Binding ribosomal protein uL13 with a minibinder

The target is bacterial large ribosomal subunit protein uL13: MLRKEDVQSDWYVIDGDGLIVGRLATQIATVLMGKHKPEYTPHVACGDHVIVVNVERVRFSGKPLGHSDHPYFTNKMFLRTYERYSGYPSGRKVLTAAEVWKRHPERILREAVRRMLPKNKLGRKMLRRLKLYVGPEHPHEAQRPKPFPEHLLRKCGKQP

The starting binder has 64 residues: GMFEMAQQLARDHGFELRREPSEDMPQDTYYIRYPSGKELRFVVEADDAEELFETLIATIRQFQ

The predicted pose of the binder on its target:
């Protein structure tokens, strides 16, 4: 049985370009929770860290529609919605994925992962281990991140 | 507060830190400007000072 003092954490890196948001979020959540490890226990923060670069280039499934700025724009960019937070008077209470992508592209993948994690302090700690970056660079080379497991990435549907 | 402490830490190492608070999102966007003029963008849950400092410190260490 895994104990707190025996917990060892790895760092993984993913190039998000072309990966399907929901499928990617499932695989990320598995790794953040530590369910990919044989020593997994649900009450211990035994998961690993995940870095995603090019997070603005993740995609929803569906037929590409073409877009001046977004590389993988599909109808789901109009259909997926995100809650507006704080201070807003009555009126519009949601944002579409297209609106979110323009200003907060990280939120698309972050929210997809959040929904798959426990809704408690442990889940919030797991979510903090997810590091999302616009563009190809990240500041975590000192952690010597390794490629995300290929068998998990195969499930995330990269298109040519 | 914690943001001002993070800003001072960045300045002490030749960086600049700015925050774009969101009125309608649960996260704040931060930009770290390197001495070279390059910027790193990242997003943190509102009031999550631990993640803010972790990312800032990682950025400074990698640059050095």

The site includes a patch around target Arg84, Tyr85 and His104, a largely basic stretch from Arg107 to Lys131, and a loop from Glu137 to Glu141. The binder meets it mainly with the loop around Asp24, its third strand and its second helix. Every residue named here with a number above 64 is the target's, and the rest are the binder's. All structures and binding outcomes are predicted, not measured. Each mutant is made from, and compared with, the best design so far, called the baseline.

The Pro26Trp and Val43Tyr mutant is predicted to bind far more weakly than the baseline. Loop residue Pro26 originally rests on target Tyr85, while Val43, in the third strand, lies against Glu106 and hydrogen-bonds to Arg110 through its backbone. The larger rings may not fit, but the mutant has no reliable placement in which to check.

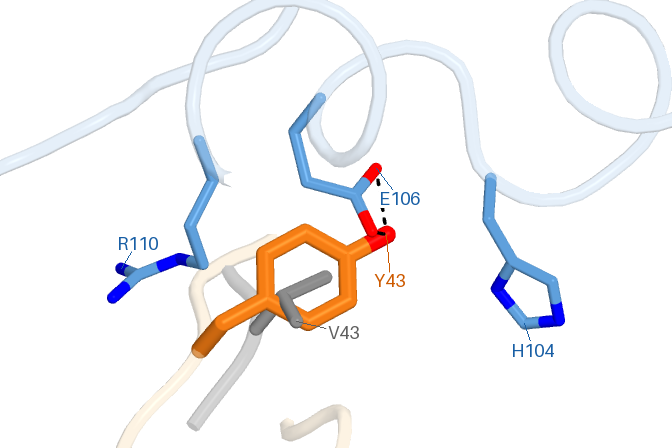
Val43Tyr is shown near target His104, Glu106 and Arg110, with the old side chain gray, the new one orange and target residues blue. The close-ups each come from a single predicted structure, whose polar contacts are dashed; a bond that most other predictions lack is treated as absent in the text.

Under Met25Phe and Gln27Met, predicted affinity goes up. In the loop, Met25 touches target His104 and Arg107; Phe25 also reaches Tyr82, Arg84, Leu95 and Val100, suggesting that a flat, nonpolar ring fills this patch better. Position 27, on the second strand, trades a hydrogen bond to Glu111 for glancing contacts. Both changes enter the baseline.

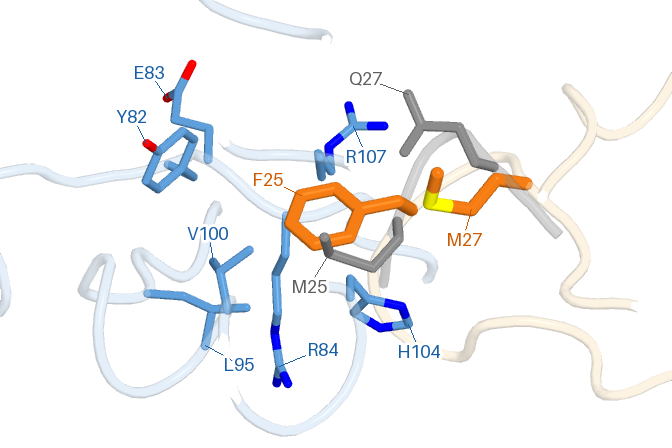
Met25Phe and Gln27Met are shown with target Tyr82, Leu95, Val100, His104 and Arg107.

In the computational screen, Glu45Arg with Glu54Arg is predicted to weaken binding greatly. Glu45 in the third strand loses its salt bridge to target Arg114, and Glu54 in the second helix loses its own to Lys131. Arg54 now sits near Arg128, so repulsion from this basic surface probably contributes.

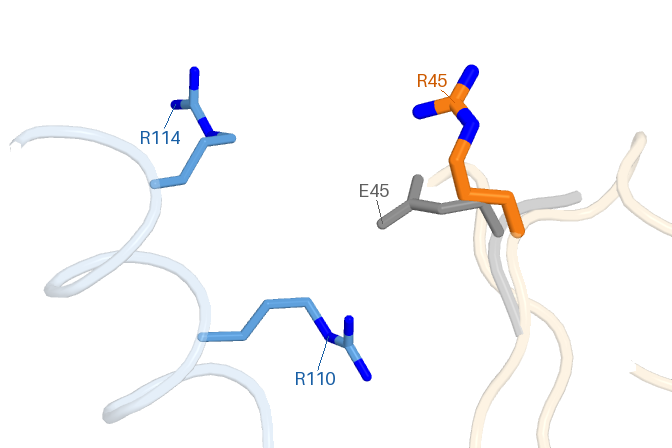
Glu45Arg is shown with target Arg110 and Arg114.

Against the baseline, the Glu50Ile and Glu51Arg mutant is expected to bind much more weakly. These second-helix glutamates pair with target Arg128 and Lys131, respectively. The mutant cannot be placed with confidence, though adding positive charge where acids faced basic residues is a plausible cause.

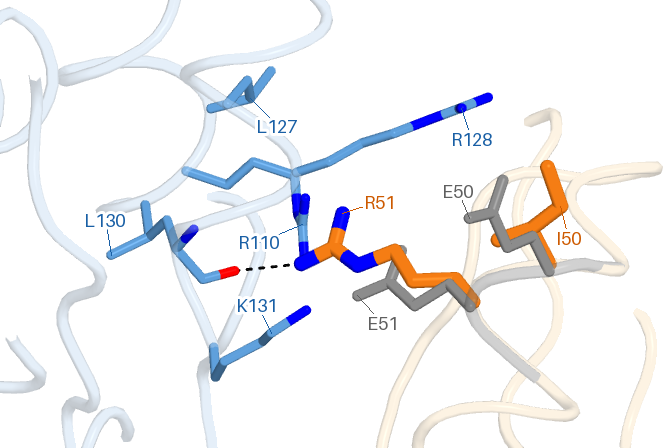
Glu50Ile and Glu51Arg appear beside target Arg110, Arg128 and Lys131.

With Leu40Asp and Arg41Tyr, modelled affinity falls sharply. In the baseline's third strand, Leu40 lies against target Tyr133 and Pro139, while Arg41 pairs with Glu106, hydrogen-bonds to the Arg103 backbone and touches Val134. No dependable complex emerges; charging a nonpolar contact and removing a salt bridge could each be responsible.

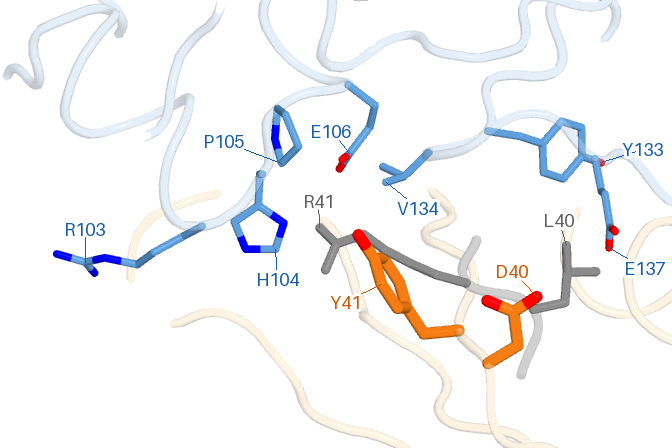
Leu40Asp and Arg41Tyr appear with target Arg103, Glu106, Tyr133 and Val134.

Asp24Thr with Glu51Asp is predicted to weaken binding. Thr24 keeps the backbone hydrogen bond to target Tyr85 but loses the salt bridge to Arg84, and binder Ser22 lets go of His104. Asp51 preserves the glutamate's contacts, so the loop change is the likelier cause.

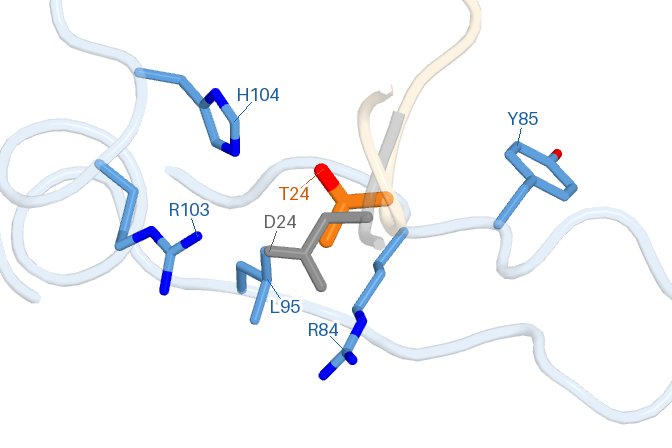
Asp24Thr is drawn with target Arg84, Tyr85, Leu95 and His104.

The Phe25Tyr and Arg41Lys mutant binds far more weakly than the baseline in the prediction. Tyr25 retains only target His104 and Arg107, perhaps because its hydroxyl is awkward to bury near Leu95 and Val100. The shorter Lys41 merely grazes Arg103 and Glu106, without arginine's hydrogen bond or salt bridge. Similar side chains need not be interchangeable.

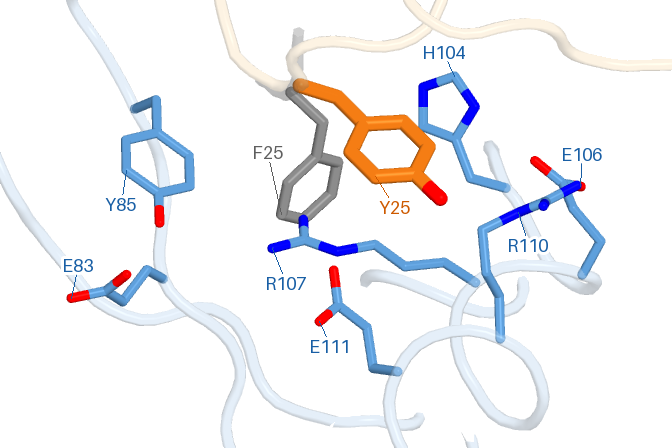
Phe25Tyr is drawn with target Tyr85, His104 and Arg107.

Under Asp24Trp and Ala58Ile, computed affinity goes down. Trp24 adds contact with target Arg103, and Ile58, in the second helix, settles against His140. The salt bridge to Arg84 disappears, however, as does binder Gln62's hydrogen bond to His138. The added contacts apparently do not repay these losses.

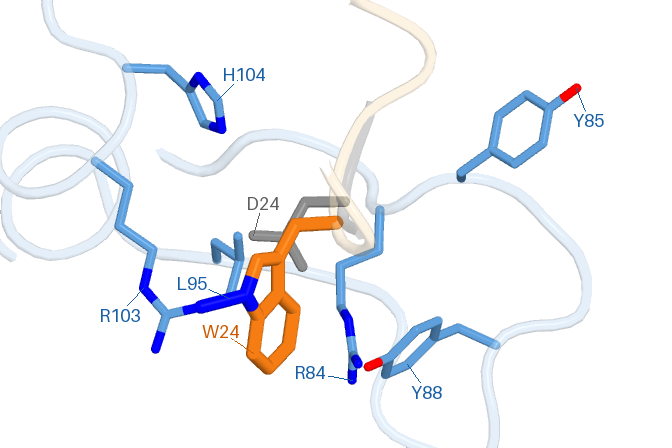
Asp24Trp is shown with target Arg84, Tyr85, Leu95 and Arg103.

The screen predicts that Ser22Thr with Phe25Val weakens binding. Thr22 drops the loop's hydrogen bond to target His104, and Val25 touches only that histidine. Valine is nonpolar but probably too short to span the patch that phenylalanine covers.

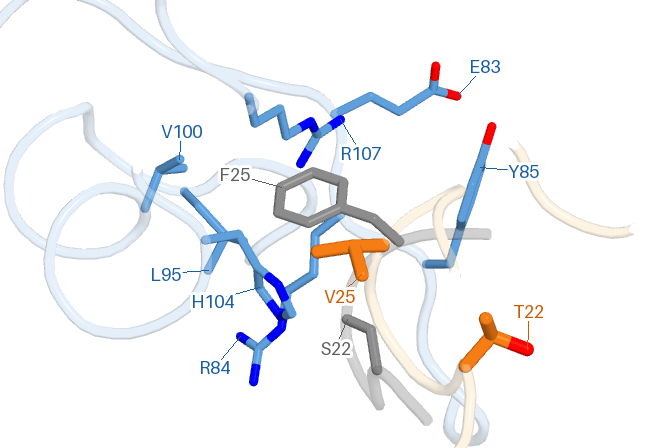
Ser22Thr and Phe25Val appear with target Leu95, Val100, His104 and Arg107.

Compared with the baseline, the Asp24Gln and Val43His mutant is predicted to bind much more weakly. Neutral Gln24 keeps the backbone bond to target Tyr85 but cannot form a salt bridge with Arg84. His43 gains a hydrogen bond to Glu106 while binder Arg41 loses its salt bridge there, possibly a poor exchange.

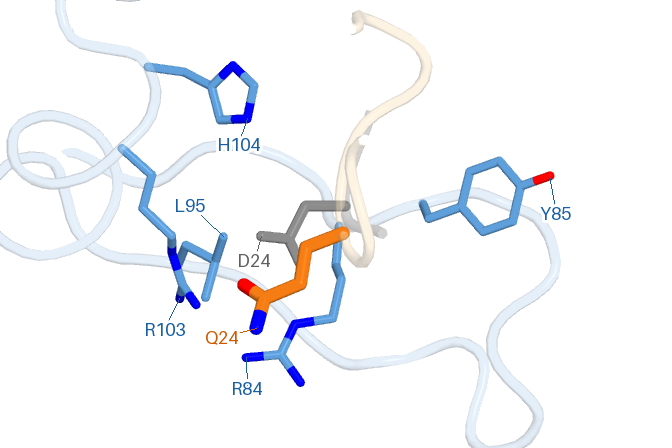
Asp24Gln is drawn beside target Arg84, Tyr85 and Leu95.

Under Ser22Asn and Glu54Val, predicted affinity holds about steady, and the baseline stays. Asn22 preserves the hydrogen bond to target His104. Val54 gives up the salt bridge to Lys131, which suggests that this pairing is dispensable.

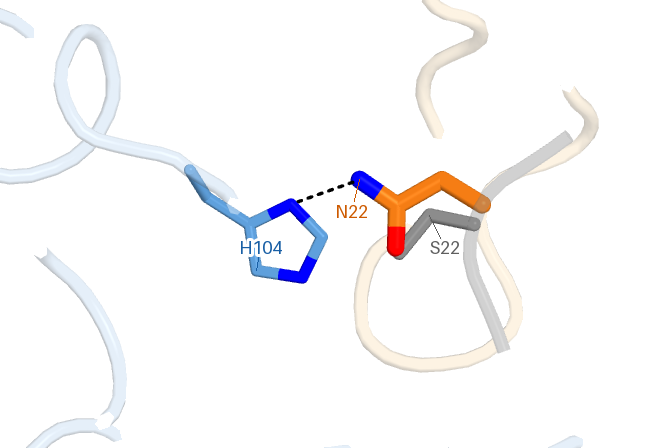
Ser22Asn is shown beside target His104.

Asp24Gln with Pro26Trp is computed to weaken binding severely. Where Pro26 only brushes target Arg107, Trp26 lies against Glu83, Tyr85 and Arg107. Yet position 24 loses its salt bridge and backbone bond, and binder Phe25 leaves Tyr82 and Arg84. The large ring may win its contacts by displacing the loop.

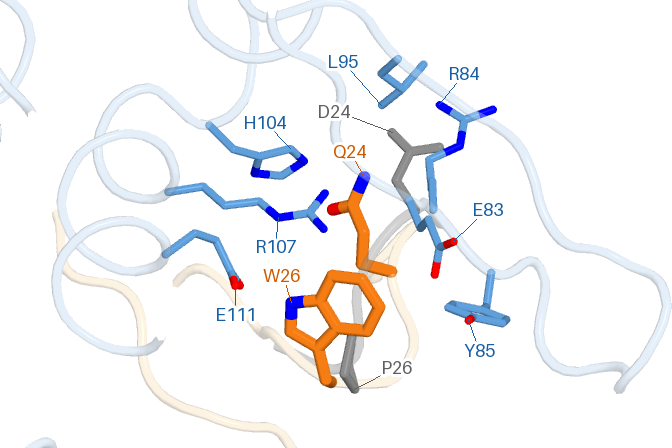
Asp24Gln and Pro26Trp appear with target Glu83, Arg84, Tyr85 and Arg107.

The Met5Lys and Tyr34Leu mutant is predicted to bind more tightly than the baseline. Neither position, in the first helix and second strand respectively, makes lasting contact with the target before or after. Binder Arg41 gains packing against Glu106, and Phe63 against Pro139, so the effect may be indirect; the contacts do not establish how. Both changes are kept.

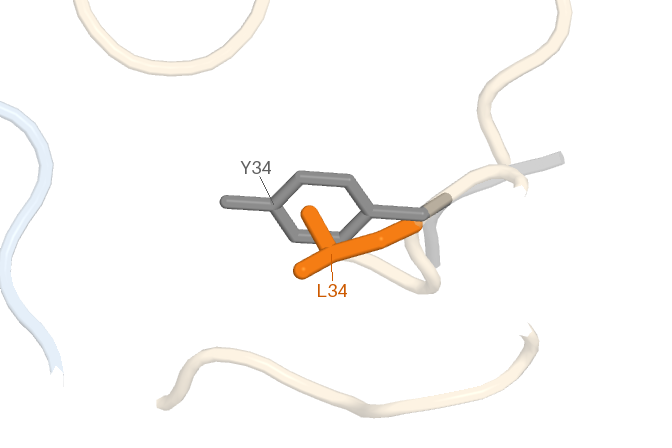
Tyr34Leu is shown with no target residue close enough to draw.

With Ser22Asp and Gln62Ile, expected affinity drops steeply. In the baseline, Ser22 bonds to target His104, while Gln62, late in the second helix, hydrogen-bonds to the backbone of His138, His140 and Glu141. An isoleucine side chain cannot make such bonds, a likely cost, although the mutant's position on the target is uncertain.

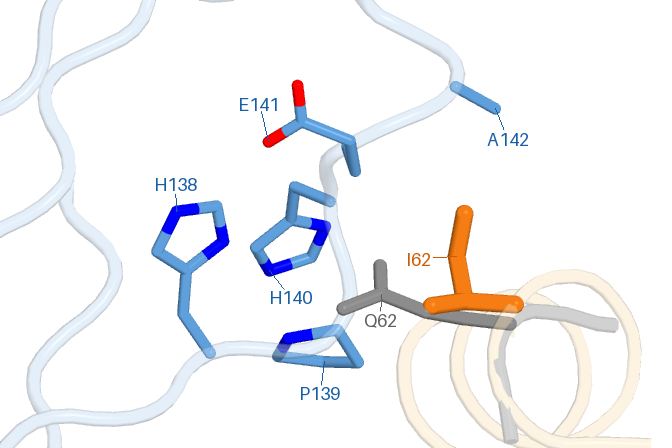
Gln62Ile is drawn with target His138, Pro139, His140 and Glu141.

In the screen, Gln62Val with Phe63Asn is predicted to weaken binding greatly. Valine also lacks glutamine's amide, and Asn63 removes the ring that rests on target Pro139. Again there is no trustworthy placement, so a lost grip on this target loop remains an inference.

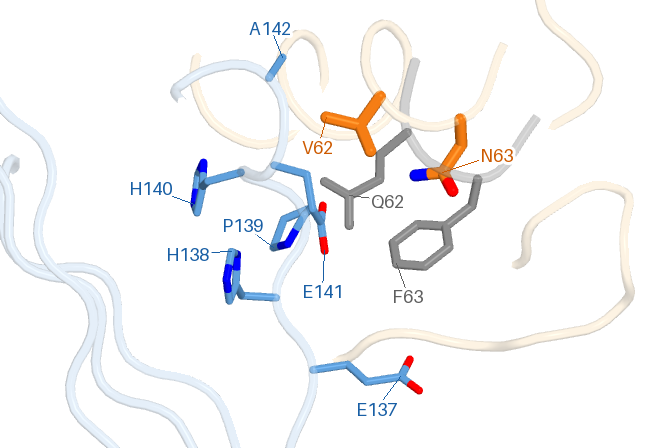
Gln62Val and Phe63Asn appear with target Glu137 through Ala142.

Against the baseline, the Leu40Phe and Arg41Tyr mutant is modelled as a weaker binder. Phe40 extends its contact from target Pro139 to Tyr133, Glu137 and His138. Tyr41 keeps only Val134, and losing the bonds to Arg103 and Glu106 seems to outweigh the broader packing next door.

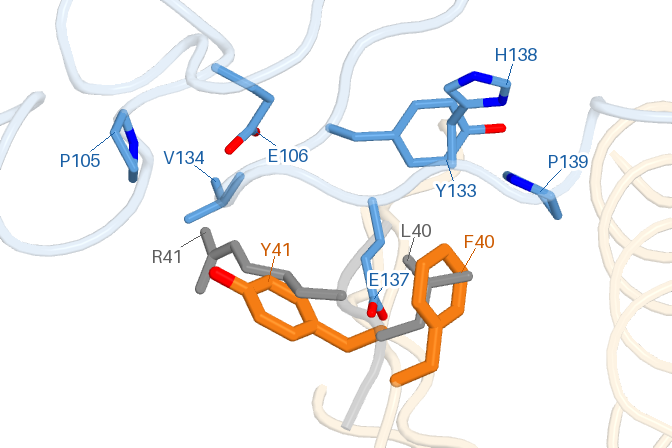
Leu40Phe and Arg41Tyr are shown with target Glu106, Tyr133, Val134 and Pro139.

Under Glu50Pro and Glu51Asn, predicted affinity rises. Both glutamates pair with target Arg128 in the current baseline, whereas Pro50 makes no lasting contact and Asn51 just brushes Lys131. Binder Glu54 also loses Lys131, but Glu45 gains salt bridges to Arg107 and Arg110. The binder may be settling in a way that favors its strand. Both changes join the baseline.

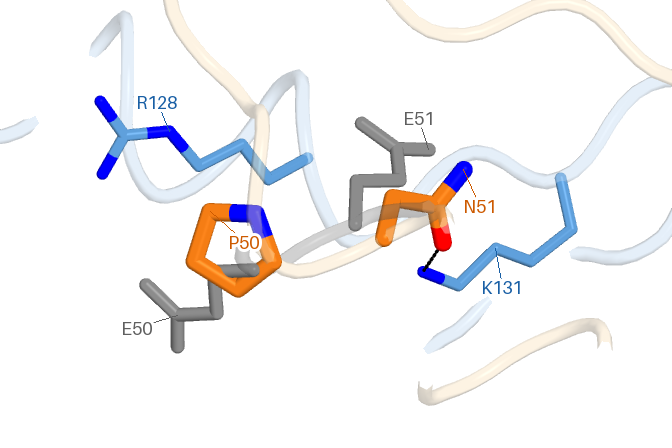
Glu50Pro and Glu51Asn are drawn with target Arg128 and Lys131.

Phe25Lys with Val43Asn is predicted to weaken binding sharply. Lys25 abandons phenylalanine's patch for target Tyr85, and binder Asp24 loses its backbone bond to that residue. A positive charge probably suits neither the nonpolar surface nor the flanking arginines. Asn43 adds a hydrogen bond to Glu106, apparently too little to compensate.

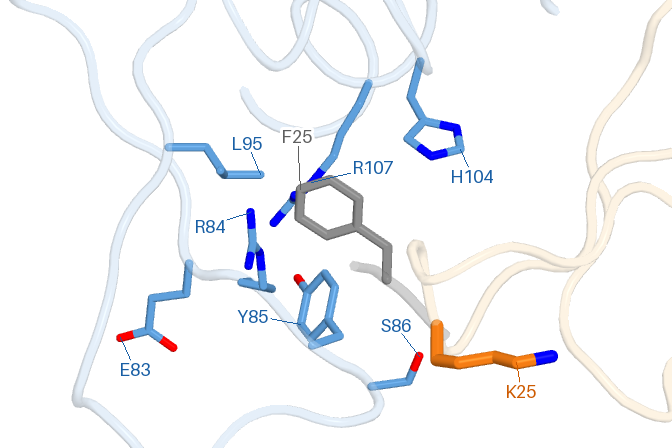
Phe25Lys is shown with target Arg84, Tyr85, Leu95 and Arg107.

The Ala58Val and Gln62Lys mutant is expected to bind far more weakly than the baseline. Val58 touches target Pro139 as alanine does. Lys62 gains a salt bridge to Glu141 and still bonds to the His138 backbone, but no longer to that of His140 or Glu141; binder Glu45 also loses Arg107. A charge pair seems a poor substitute for glutamine's hydrogen bonding here.

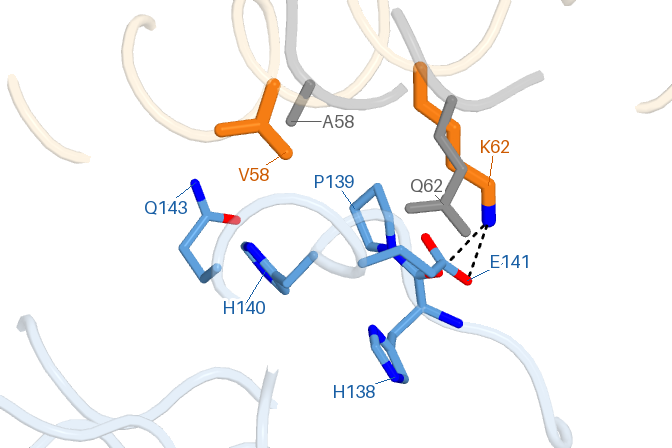
Ala58Val and Gln62Lys appear with target His138, Pro139, His140 and Glu141.

The best design overall, predicted to bind far better than the start, carries Met5Lys, Met25Phe, Gln27Met, Tyr34Leu, Glu50Pro and Glu51Asn: GMFEKAQQLARDHGFELRREPSEDFPMDTYYIRLPSGKELRFVVEADDAPNLFETLIATIRQFQ

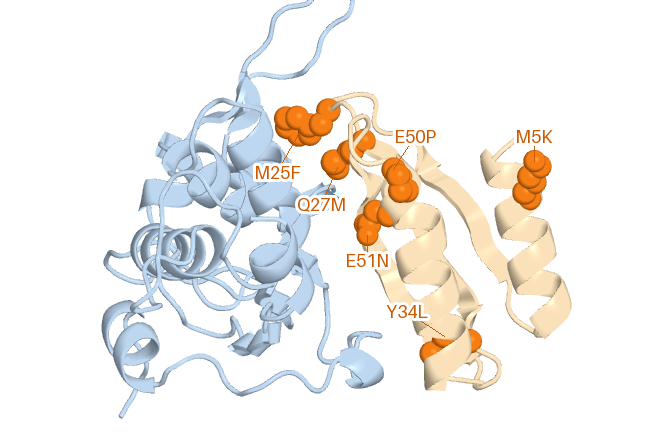
The final complex is shown with the target pale blue, the binder pale orange and the side chains that differ from the start as orange spheres.

Because the changes come in pairs, what this target wants at any one position is inferred. In the binder's loop, the predictions favor phenylalanine at 25 against target Tyr82, Leu95, Val100, His104 and Arg107, aspartate at 24 to pair with Arg84, and a small hydrogen-bonding residue, serine or asparagine, at 22. Along the third strand, they favor arginine at 41 for Glu106 and the Arg103 backbone, modest nonpolar residues at 40 and 43, and glutamate at 45 facing Arg107 and Arg110. In the second helix, they favor glutamine at 62 against the target's loop backbone, with Phe63 on Pro139.

The salt bridges from binder positions 50, 51 and 54 appear expendable, but the predictions disfavor mutants that bring arginine to that basic surface. They also argue against tryptophan at 26, a smaller, hydroxylated or charged residue at 25, and trading the polar bonds of Asp24, Arg41 or Gln62 for extra bulk.